# Fitting a minibinder to a Bacteroides beta-propeller

This site poses a mixed chemical problem: exposed strand backbone offers hydrogen bonds, while oily and charged side chains lie close together around it. The target is a six-bladed beta-propeller from Bacteroides, and the binder has 69 residues. Nothing was measured: all structures and outcomes come from a prediction model.

Target: MKVCIYSLFLSLLLLSCFKSEKSPYLILDPKEHVSEFISISEFVDTVMYIPLDTSMLIKGIGRHFLIDDDCMFFDTNEGVLKYSRQGIFLQKIGRVGGAPQEYTNYRAIAMDKENERIYVYSLPRKLIVYNFDGEFLNFFSVELPDDGLYPIQMYYRNGLIYFFYRNCLGGETRKSLFWVITDTKGQMKTFRRSNEIQLGADYAASYGLFGVNVKDADSFVYWDLFNDTVFHVNGMEAKIVYLWDKGKFRLLDTDNFEVPDDDRRICTAFVDAEHFLLLRWNTMRHVGAQVFLSYYDKKEKKAYKLDDSHVVPKSKLSLLNHFFAYERIDGREYLLMGAKVNELPDDMKDSLGNLSFEDEDNPILVLIRLNQ

Starting binder: GEIIDAVLPFGDGKVRQVIFDEDDDSVKVANYTVKVVKREADENTKLFVVEIYDKNGEFVREMKIIHFP

Structure prediction before any mutation:
Amino acid sequence: MKVCIYSLFLSLLLLSCFKSEKSPYLILDPKEHVSEFISISEFVDTVMYIPLDTSMLIKGIGRHFLIDDDCMFFDTNEGVLKYSRQGIFLQKIGRVGGAPQEYTNYRAIAMDKENERIYVYSLPRKLIVYNFDGEFLNFFSVELPDDGLYPIQMYYRNGLIYFFYRNCLGGETRKSLFWVITDTKGQMKTFRRSNEIQLGADYAASYGLFGVNVKDADSFVYWDLFNDTVFHVNGMEAKIVYLWDKGKFRLLDTDNFEVPDDDRRICTAFVDAEHFLLLRWNTMRHVGAQVFLSYYDKKEKKAYKLDDSHVVPKSKLSLLNHFFAYERIDGREYLLMGAKVNELPDDMKDSLGNLSFEDEDNPILVLIRLNQ
Amino acid sequence: GEIIDAVLPFGDGKVRQVIFDEDDDSVKVANYTVKVVKREADENTKLFVVEIYDKNGEFVREMKIIHFP
Repeated sequence: MKVCIYSLFLSLLLLSCFKSEKSPYLILDPKEHVSEFISISEFVDTVMYIPLDTSMLIKGIGRHFLIDDDCMFFDTNEGVLKYSRQGIFLQKIGRVGGAPQEYTNYRAIAMDKENERIYVYSLPRKLIVYNFDGEFLNFFSVELPDDGLYPIQMYYRNGLIYFFYRNCLGGETRKSLFWVITDTKGQMKTFRRSNEIQLGADYAASYGLFGVNVKDADSFVYWDLFNDTVFHVNGMEAKIVYLWDKGKFRLLDTDNFEVPDDDRRICTAFVDAEHFLLLRWNTMRHVGAQVFLSYYDKKEKKAYKLDDSHVVPKSKLSLLNHFFAYERIDGREYLLMGAKVNELPDDMKDSLGNLSFEDEDNPILVLIRLNQ
Repeated sequence: GEIIDAVLPFGDGKVRQVIFDEDDDSVKVANYTVKVVKREADENTKLFVVEIYDKNGEFVREMKIIHFP
């Protein structure tokens, strides 16, 4: 009896230690008020600016930053456009129209860098393939579990196309769609829905700054607004890697008659970088929403608030009010964002010379290189 | 203007993503028409009130869209 008791106790102790070491989760607590600040200059190496050629005036560059060694592609109000790495307009890729080889105004794009292919998803269900010279190669109908949903971002990796969805506040009671993964012909390989039921509401939310992020060359970070889990997606596999402890800040319910108060938090950007996490939080308010950034140092295991979210002090260029993506380019980590000429620092604007009003509204690609 | 991108319920029991330029007065989604009937804005948010009509022009529902730029 005593020997069995000691054996059981030792087994329980080992299980406890093993469970602690096996926890796949880092608990992120936006409720915890962090007293320490970090400056953006402590994790940013340099900022580079690529003004886009004003011979092609556009309203902005979308949420897909397709950067190749020799060229760049953007989804714009003028369609899918190809530029040199220096920002010289080279050509359009396809065009807007009704023909099989043409796309609609609302698109997602992805790049197969190795085979020099551009994939364009066009609502509804059309997948169009071009080469880097803009030649139409083929089109397919995409297999999707829901016909009415549009992916907010699309990626290509290793023969797979990823369609990522972001569920917004509102709509009908449902199990939210997280992603669909197809082959290069649009044949569905797998998809993921939430295990939780999202309650419907009379309100809907639209988030101009929302995006899914890359984690590394072959994997992505995915999170949903209405649960506490953050996934890494690699190939067709997904694992939970972070768990939020939002407490009272969690979106608990989407009642048809209620607008969430300003204590609730949604994550609108999640950068899982080599050495840190960078998160953008929005409050849920009908009017006067607040936005802020959290920084988590992976080595110190310590959270900070950003002192100043402006990429350059006293400029209009801020991580709070711009969409940005995380990418790895030539072994370095970057945040990529579109901005306007009038948002640049004054010395950079002066280096561009005198610009017309329309030229000041034309986009600039901003590359924020992170510290190693 | 800015692109508004919201998920709305429709009269057939499905939810659909509705995408429109903030200056558009209407957009077609499947066999439905989504009409923008009211716009309000402040410094950090925009509110759109939309009405959804079916293929026969019958009113389906009204929705509010809160846009966070």

Each candidate is compared with the baseline, the best design so far. Residues numbered above 69 belong to the target, as does R63; all others are the binder's.

## The paired strand and its surroundings

Q: I66 and F68 pair with the target's backbone and lie against Y203 and Y207, respectively. What does I66Q/F68Y do?

A: The score is essentially unchanged. The model cannot place this candidate reliably, so the tie says little about either side chain.

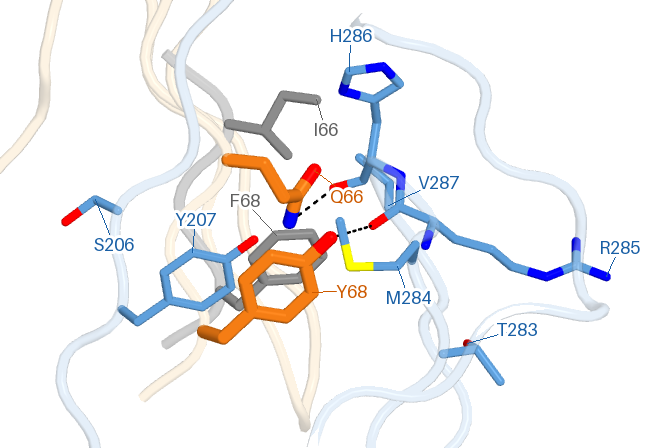
I66Q/F68Y near target S206, Y207 and M284, with old side chains gray, new ones orange and target residues blue. These views use one predicted model apiece and draw its polar contacts as dashes; only those that persist from model to model count as bonds in the text.

Q: A6 grazes A204 and A205, and R61 forms a salt bridge with E172. How does A6R/R61T fare?

A: It draws level in silico. The binder shifts, T61 loses contact, and R6 hydrogen-bonds to the A204 backbone but approaches positive R166. Gains and losses may cancel.

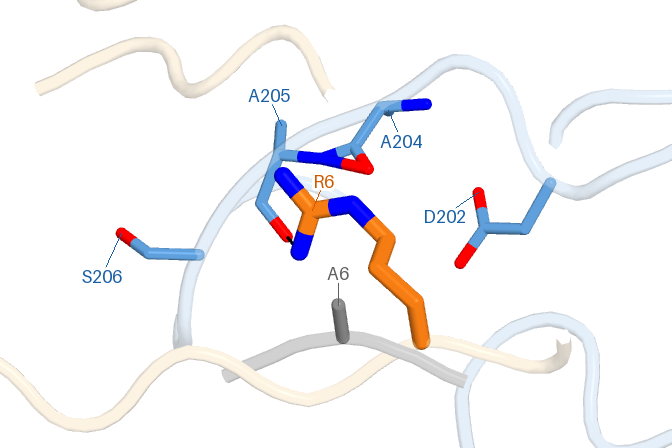
A6R near target A204, A205 and S206.

Q: I4 skims S206, while F68 rests against Y207 and M284. What about I4E/F68N?

A: This candidate underperforms in silico. Its placement is uncertain, though losing a large nonpolar ring is a plausible cost.

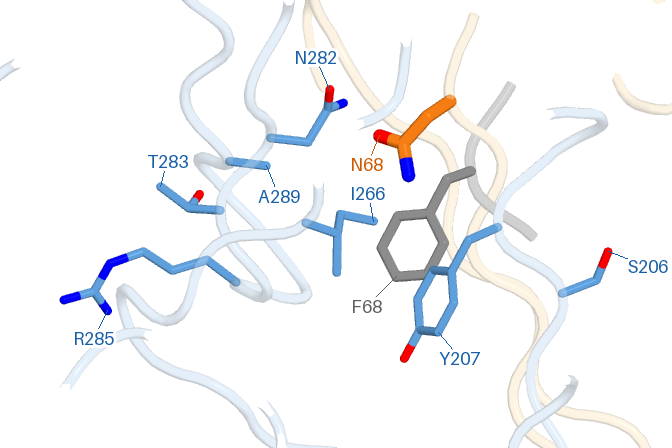
F68N near target S206, Y207 and I266.

Q: P9 meets G171 and E172, I19 meets Y106 and Y150, L47 lacks a steady partner, and P69 brushes G208 and L209. What follows from P9L/I19L/L47R/P69M?

A: No real change is predicted. R47 reaches the F257 backbone, but L19 loses Y150, and L9 and M69 make only glancing contact, perhaps an even trade.

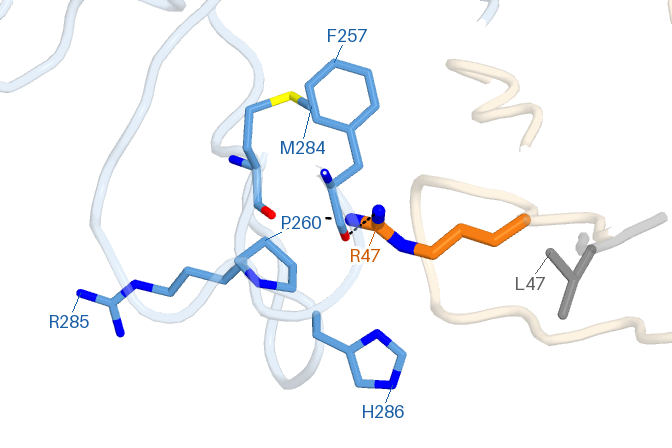
L47R near target F257 and H286.

## The binder's first two strands and nearby contacts

Q: Q17 hydrogen-bonds to the G148 and Y150 backbone and touches L149; E43 has no steady contact. What does Q17T/E43V do?

A: It outperforms in silico and becomes the baseline. T17 keeps the same partners and V43 finds none, so contacts do not explain the gain. Both residues are beta-branched, and threonine may suit its strand.

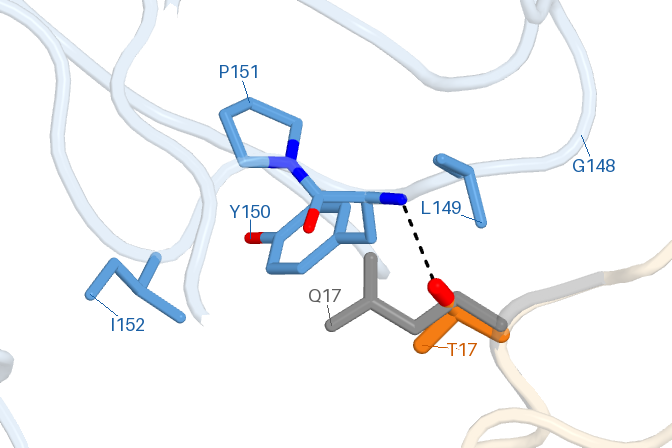
Q17T near target G148, L149 and Y150.

Q: A6 lightly touches A204 and A205; K64 pairs with the D202 and A204 backbone and leans on Y203. What about A6Q/K64E?

A: The pair is expected to hurt. The binder moves, Q6 meets S206, and E64 keeps only the A204 pairing. A negative charge may fit poorly near acidic D202 and E258.

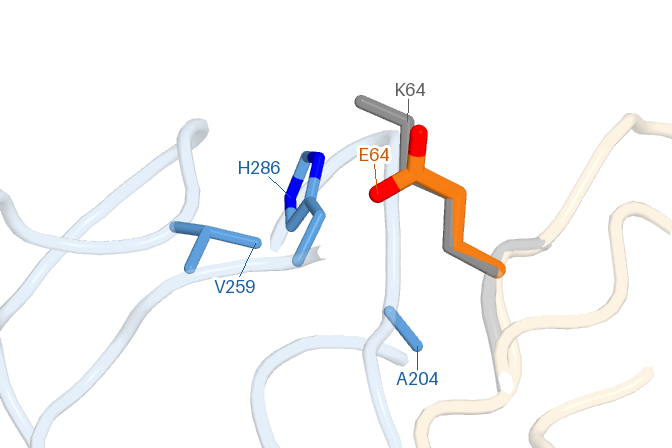
K64E near target A204, V259 and H286, with the old binder laid onto the new pose.

Q: K14 brushes D147, and I19 touches Y106 and Y150, with a backbone hydrogen bond to Y106. How does K14R/I19P compare?

A: It is inferior by the score. R14 gains a salt bridge with D147, but P19 loses Y150 and the hydrogen bond. Proline lacks a backbone NH and may disturb the strand.

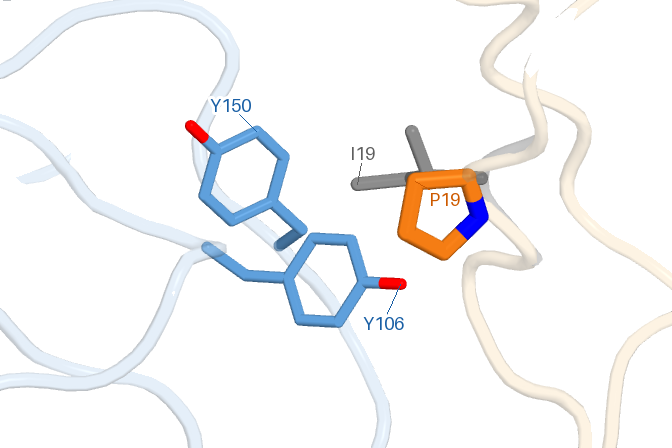
I19P near target Y106 and Y150.

Q: P9 sits against G171 and E172, and K55 has no steady partner. What does P9D/K55E do?

A: It outperforms by a wide margin in silico and becomes the baseline. D9 only grazes L169 and E55 stays unengaged, but the binder resettles, bringing T17 against L123. Removing a strand proline may permit this, though neither substitution is tested alone.

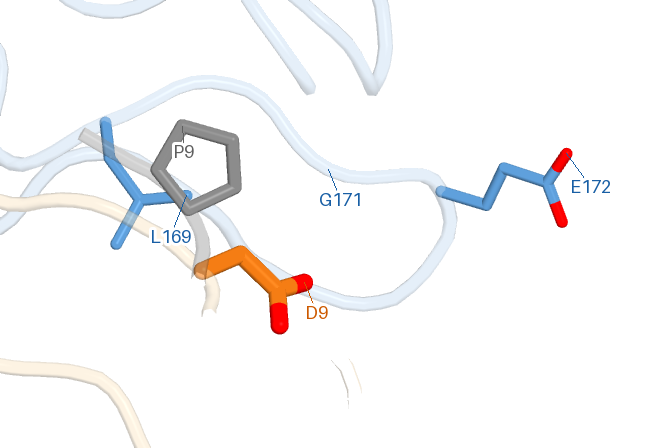
P9D near target L169, G171 and E172.

## The nonpolar pocket and the charged flanks

Q: R61 now hydrogen-bonds to A201, K64 bridges to E258, I65 skims A204 and S206, and F68 nestles among Y207, F210, L225, I266 and M284. What about R61Q/K64L/I65T/F68Y?

A: The candidate is far inferior by the score. No dependable placement emerges. Losing the lysine's charge or adding a hydroxyl to an oily pocket could contribute.

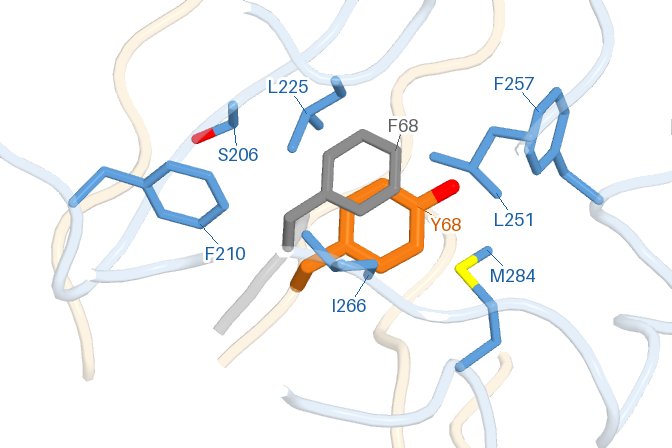
F68Y near target F210, L225 and I266, with the variant laid onto the earlier design's pose.

Q: D5 touches Y150 and hydrogen-bonds through its backbone to S206. V43 brushes H286, L47 meets E258, and M63 meets D202 and Y203. How does D5E/V43E/L47F/M63K fare?

A: It underperforms in silico. E5 forms salt bridges with target R63 and R166, F47 meets H286, K63 loses Y203, and E43 is unengaged. The binder shifts and T17 leaves L123, which may outweigh the new bridges.

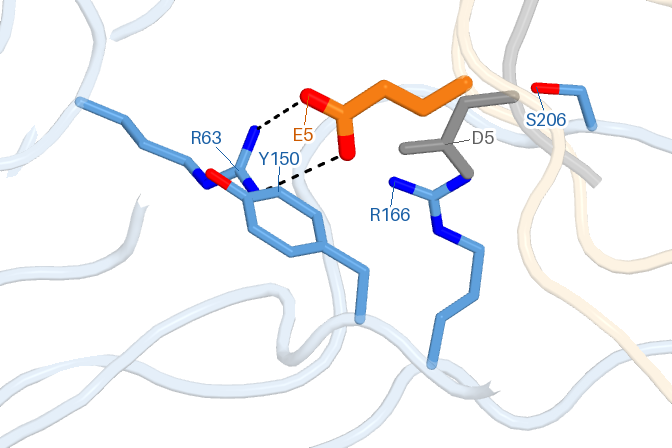
D5E near target R63, Y150, R166 and S206.

Q: V15 lies against L169 and R174, and L47 against E258. What follows from V15H/L47V?

A: These substitutions are expected to hurt badly. H15 keeps both partners, V47 merely grazes H286, and the binder moves, parting T17 from L123. Histidine may crowd its site, or valine may be too short.

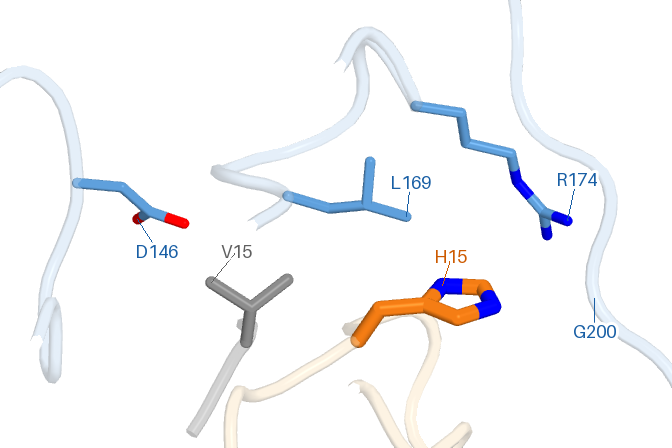
V15H near target L169 and R174.

Q: K14 now lacks a steady partner, while K64 pairs with the target's backbone and bridges to E258. What does K14R/K64I do?

A: It underperforms severely in silico. R14 again bridges to D147. I64 keeps the backbone pairing but cannot form a salt bridge, a possible cost on this acidic flank.

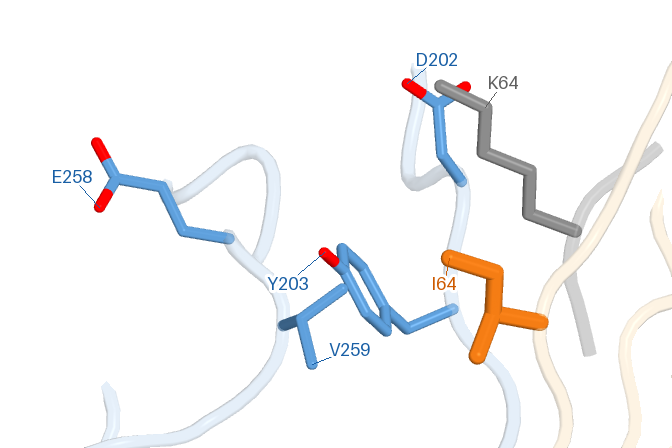
K64I near target D202, Y203 and E258.

Q: K64 has that E258 bridge, and I66 lies against Y203 and F257. What about K64R/I66N?

A: By the score, it is much inferior. R64 preserves the lysine's contacts, while N66 hydrogen-bonds to Y203 but loses F257. Suspicion falls on the polar side chain between aromatic rings, though it is not isolated.

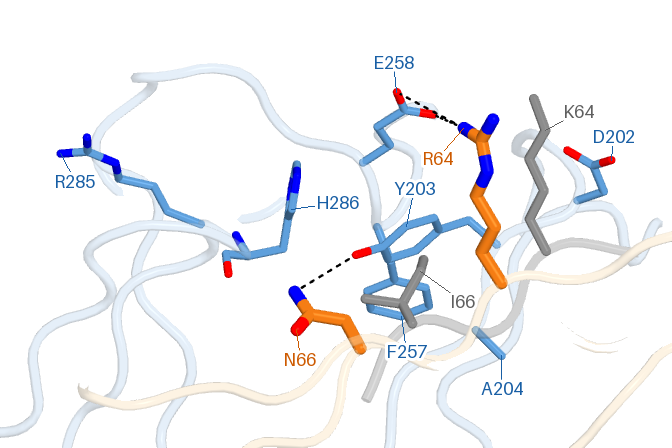
K64R/I66N near target Y203, F257 and E258.

## The contacts around Y150, F257 and N282

Q: D5 touches Y150 and S206, E40 sits near like-charged E258, L47 touches E258, and M63 meets D202 and Y203. How does D5L/E40N/L47F/M63Y compare?

A: It is superior by the score and becomes the baseline. L5 keeps both partners, N40 removes a charge clash, F47 adds F257, and Y63 retains D202. K64 switches its bridge to D202. Less repulsion and more nonpolar contact probably help, but no single substitution can claim the gain; F47 also appeared in a losing candidate.

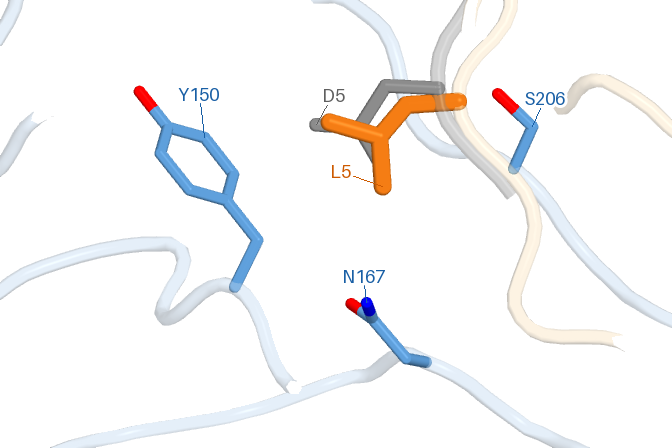
D5L near target Y150, N167 and S206.

Q: L5 meets Y150 and S206, V43 is unengaged, Y63 touches D202, and P69 rests on I266 and N282. What does L5E/V43E/Y63K/P69L do?

A: It is expected to hurt greatly. E5 bridges to target R63 and K63 hydrogen-bonds to A201, but L69 loses I266 and E43 finds no partner. The binder shifts and T17 again leaves L123, suggesting that the polar gains do not repay lost packing.

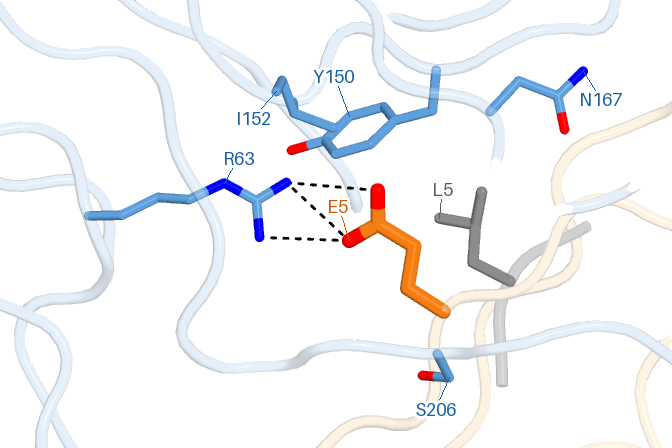
L5E near target R63, Y150 and S206.

Q: F47 lies against F257 and E258, and P69 against I266 and N282. What about F47K/P69E?

A: The pair underperforms in silico. K47 still touches F257 and hydrogen-bonds to its backbone, while E69 bonds to N282 through its own backbone but loses I266. Charged side chains may cover these nonpolar surfaces less well.

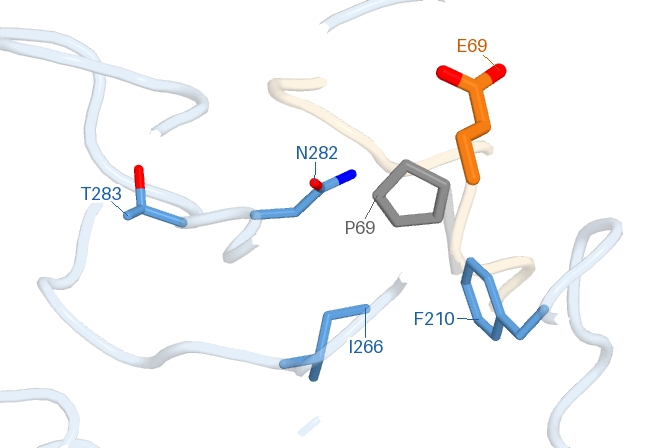
P69E near target F210, I266 and N282.

## What this target wants

The best design carries D5L/P9D/Q17T/E40N/E43V/L47F/K55E/M63Y. It far outperforms the start in silico, and its interface is predicted with confidence.

Best binder: GEIILAVLDFGDGKVRTVIFDEDDDSVKVANYTVKVVKRNADVNTKFFVVEIYDENGEFVREYKIIHFP

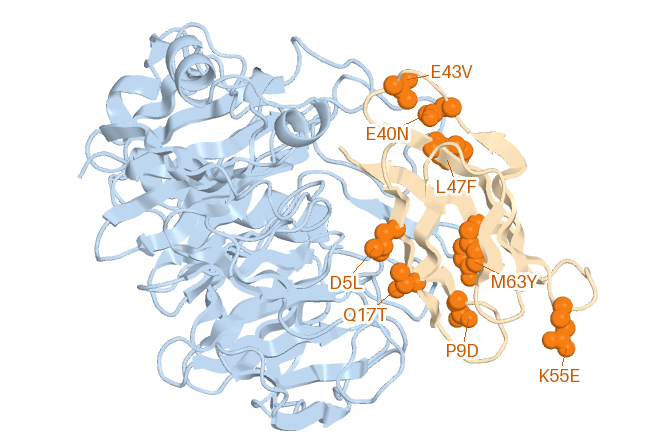
The whole final complex, with the target pale blue, the binder pale orange and side chains that differ from the start as orange spheres.

The predictions favor a strand whose positions 64, 66 and 68 pair with the target's backbone from D202 to G208. They favor lysine at 64 beside the acidic residues, isoleucine at 66 against Y203 and F257, and phenylalanine at 68 in the pocket lined by Y207, F210, L225 and I266.

Around this strand, the favored design puts nonpolar L5 on Y150, V15 on L169, I19 on Y106, F47 on F257 and P69 on I266, with compact T17 against L123.

The predictions argue against polar replacements at 66 and 68, proline at 9 or 19, and trading packing for salt bridges from 5 or 14. Because every candidate changes several residues at once, these preferences remain inferences.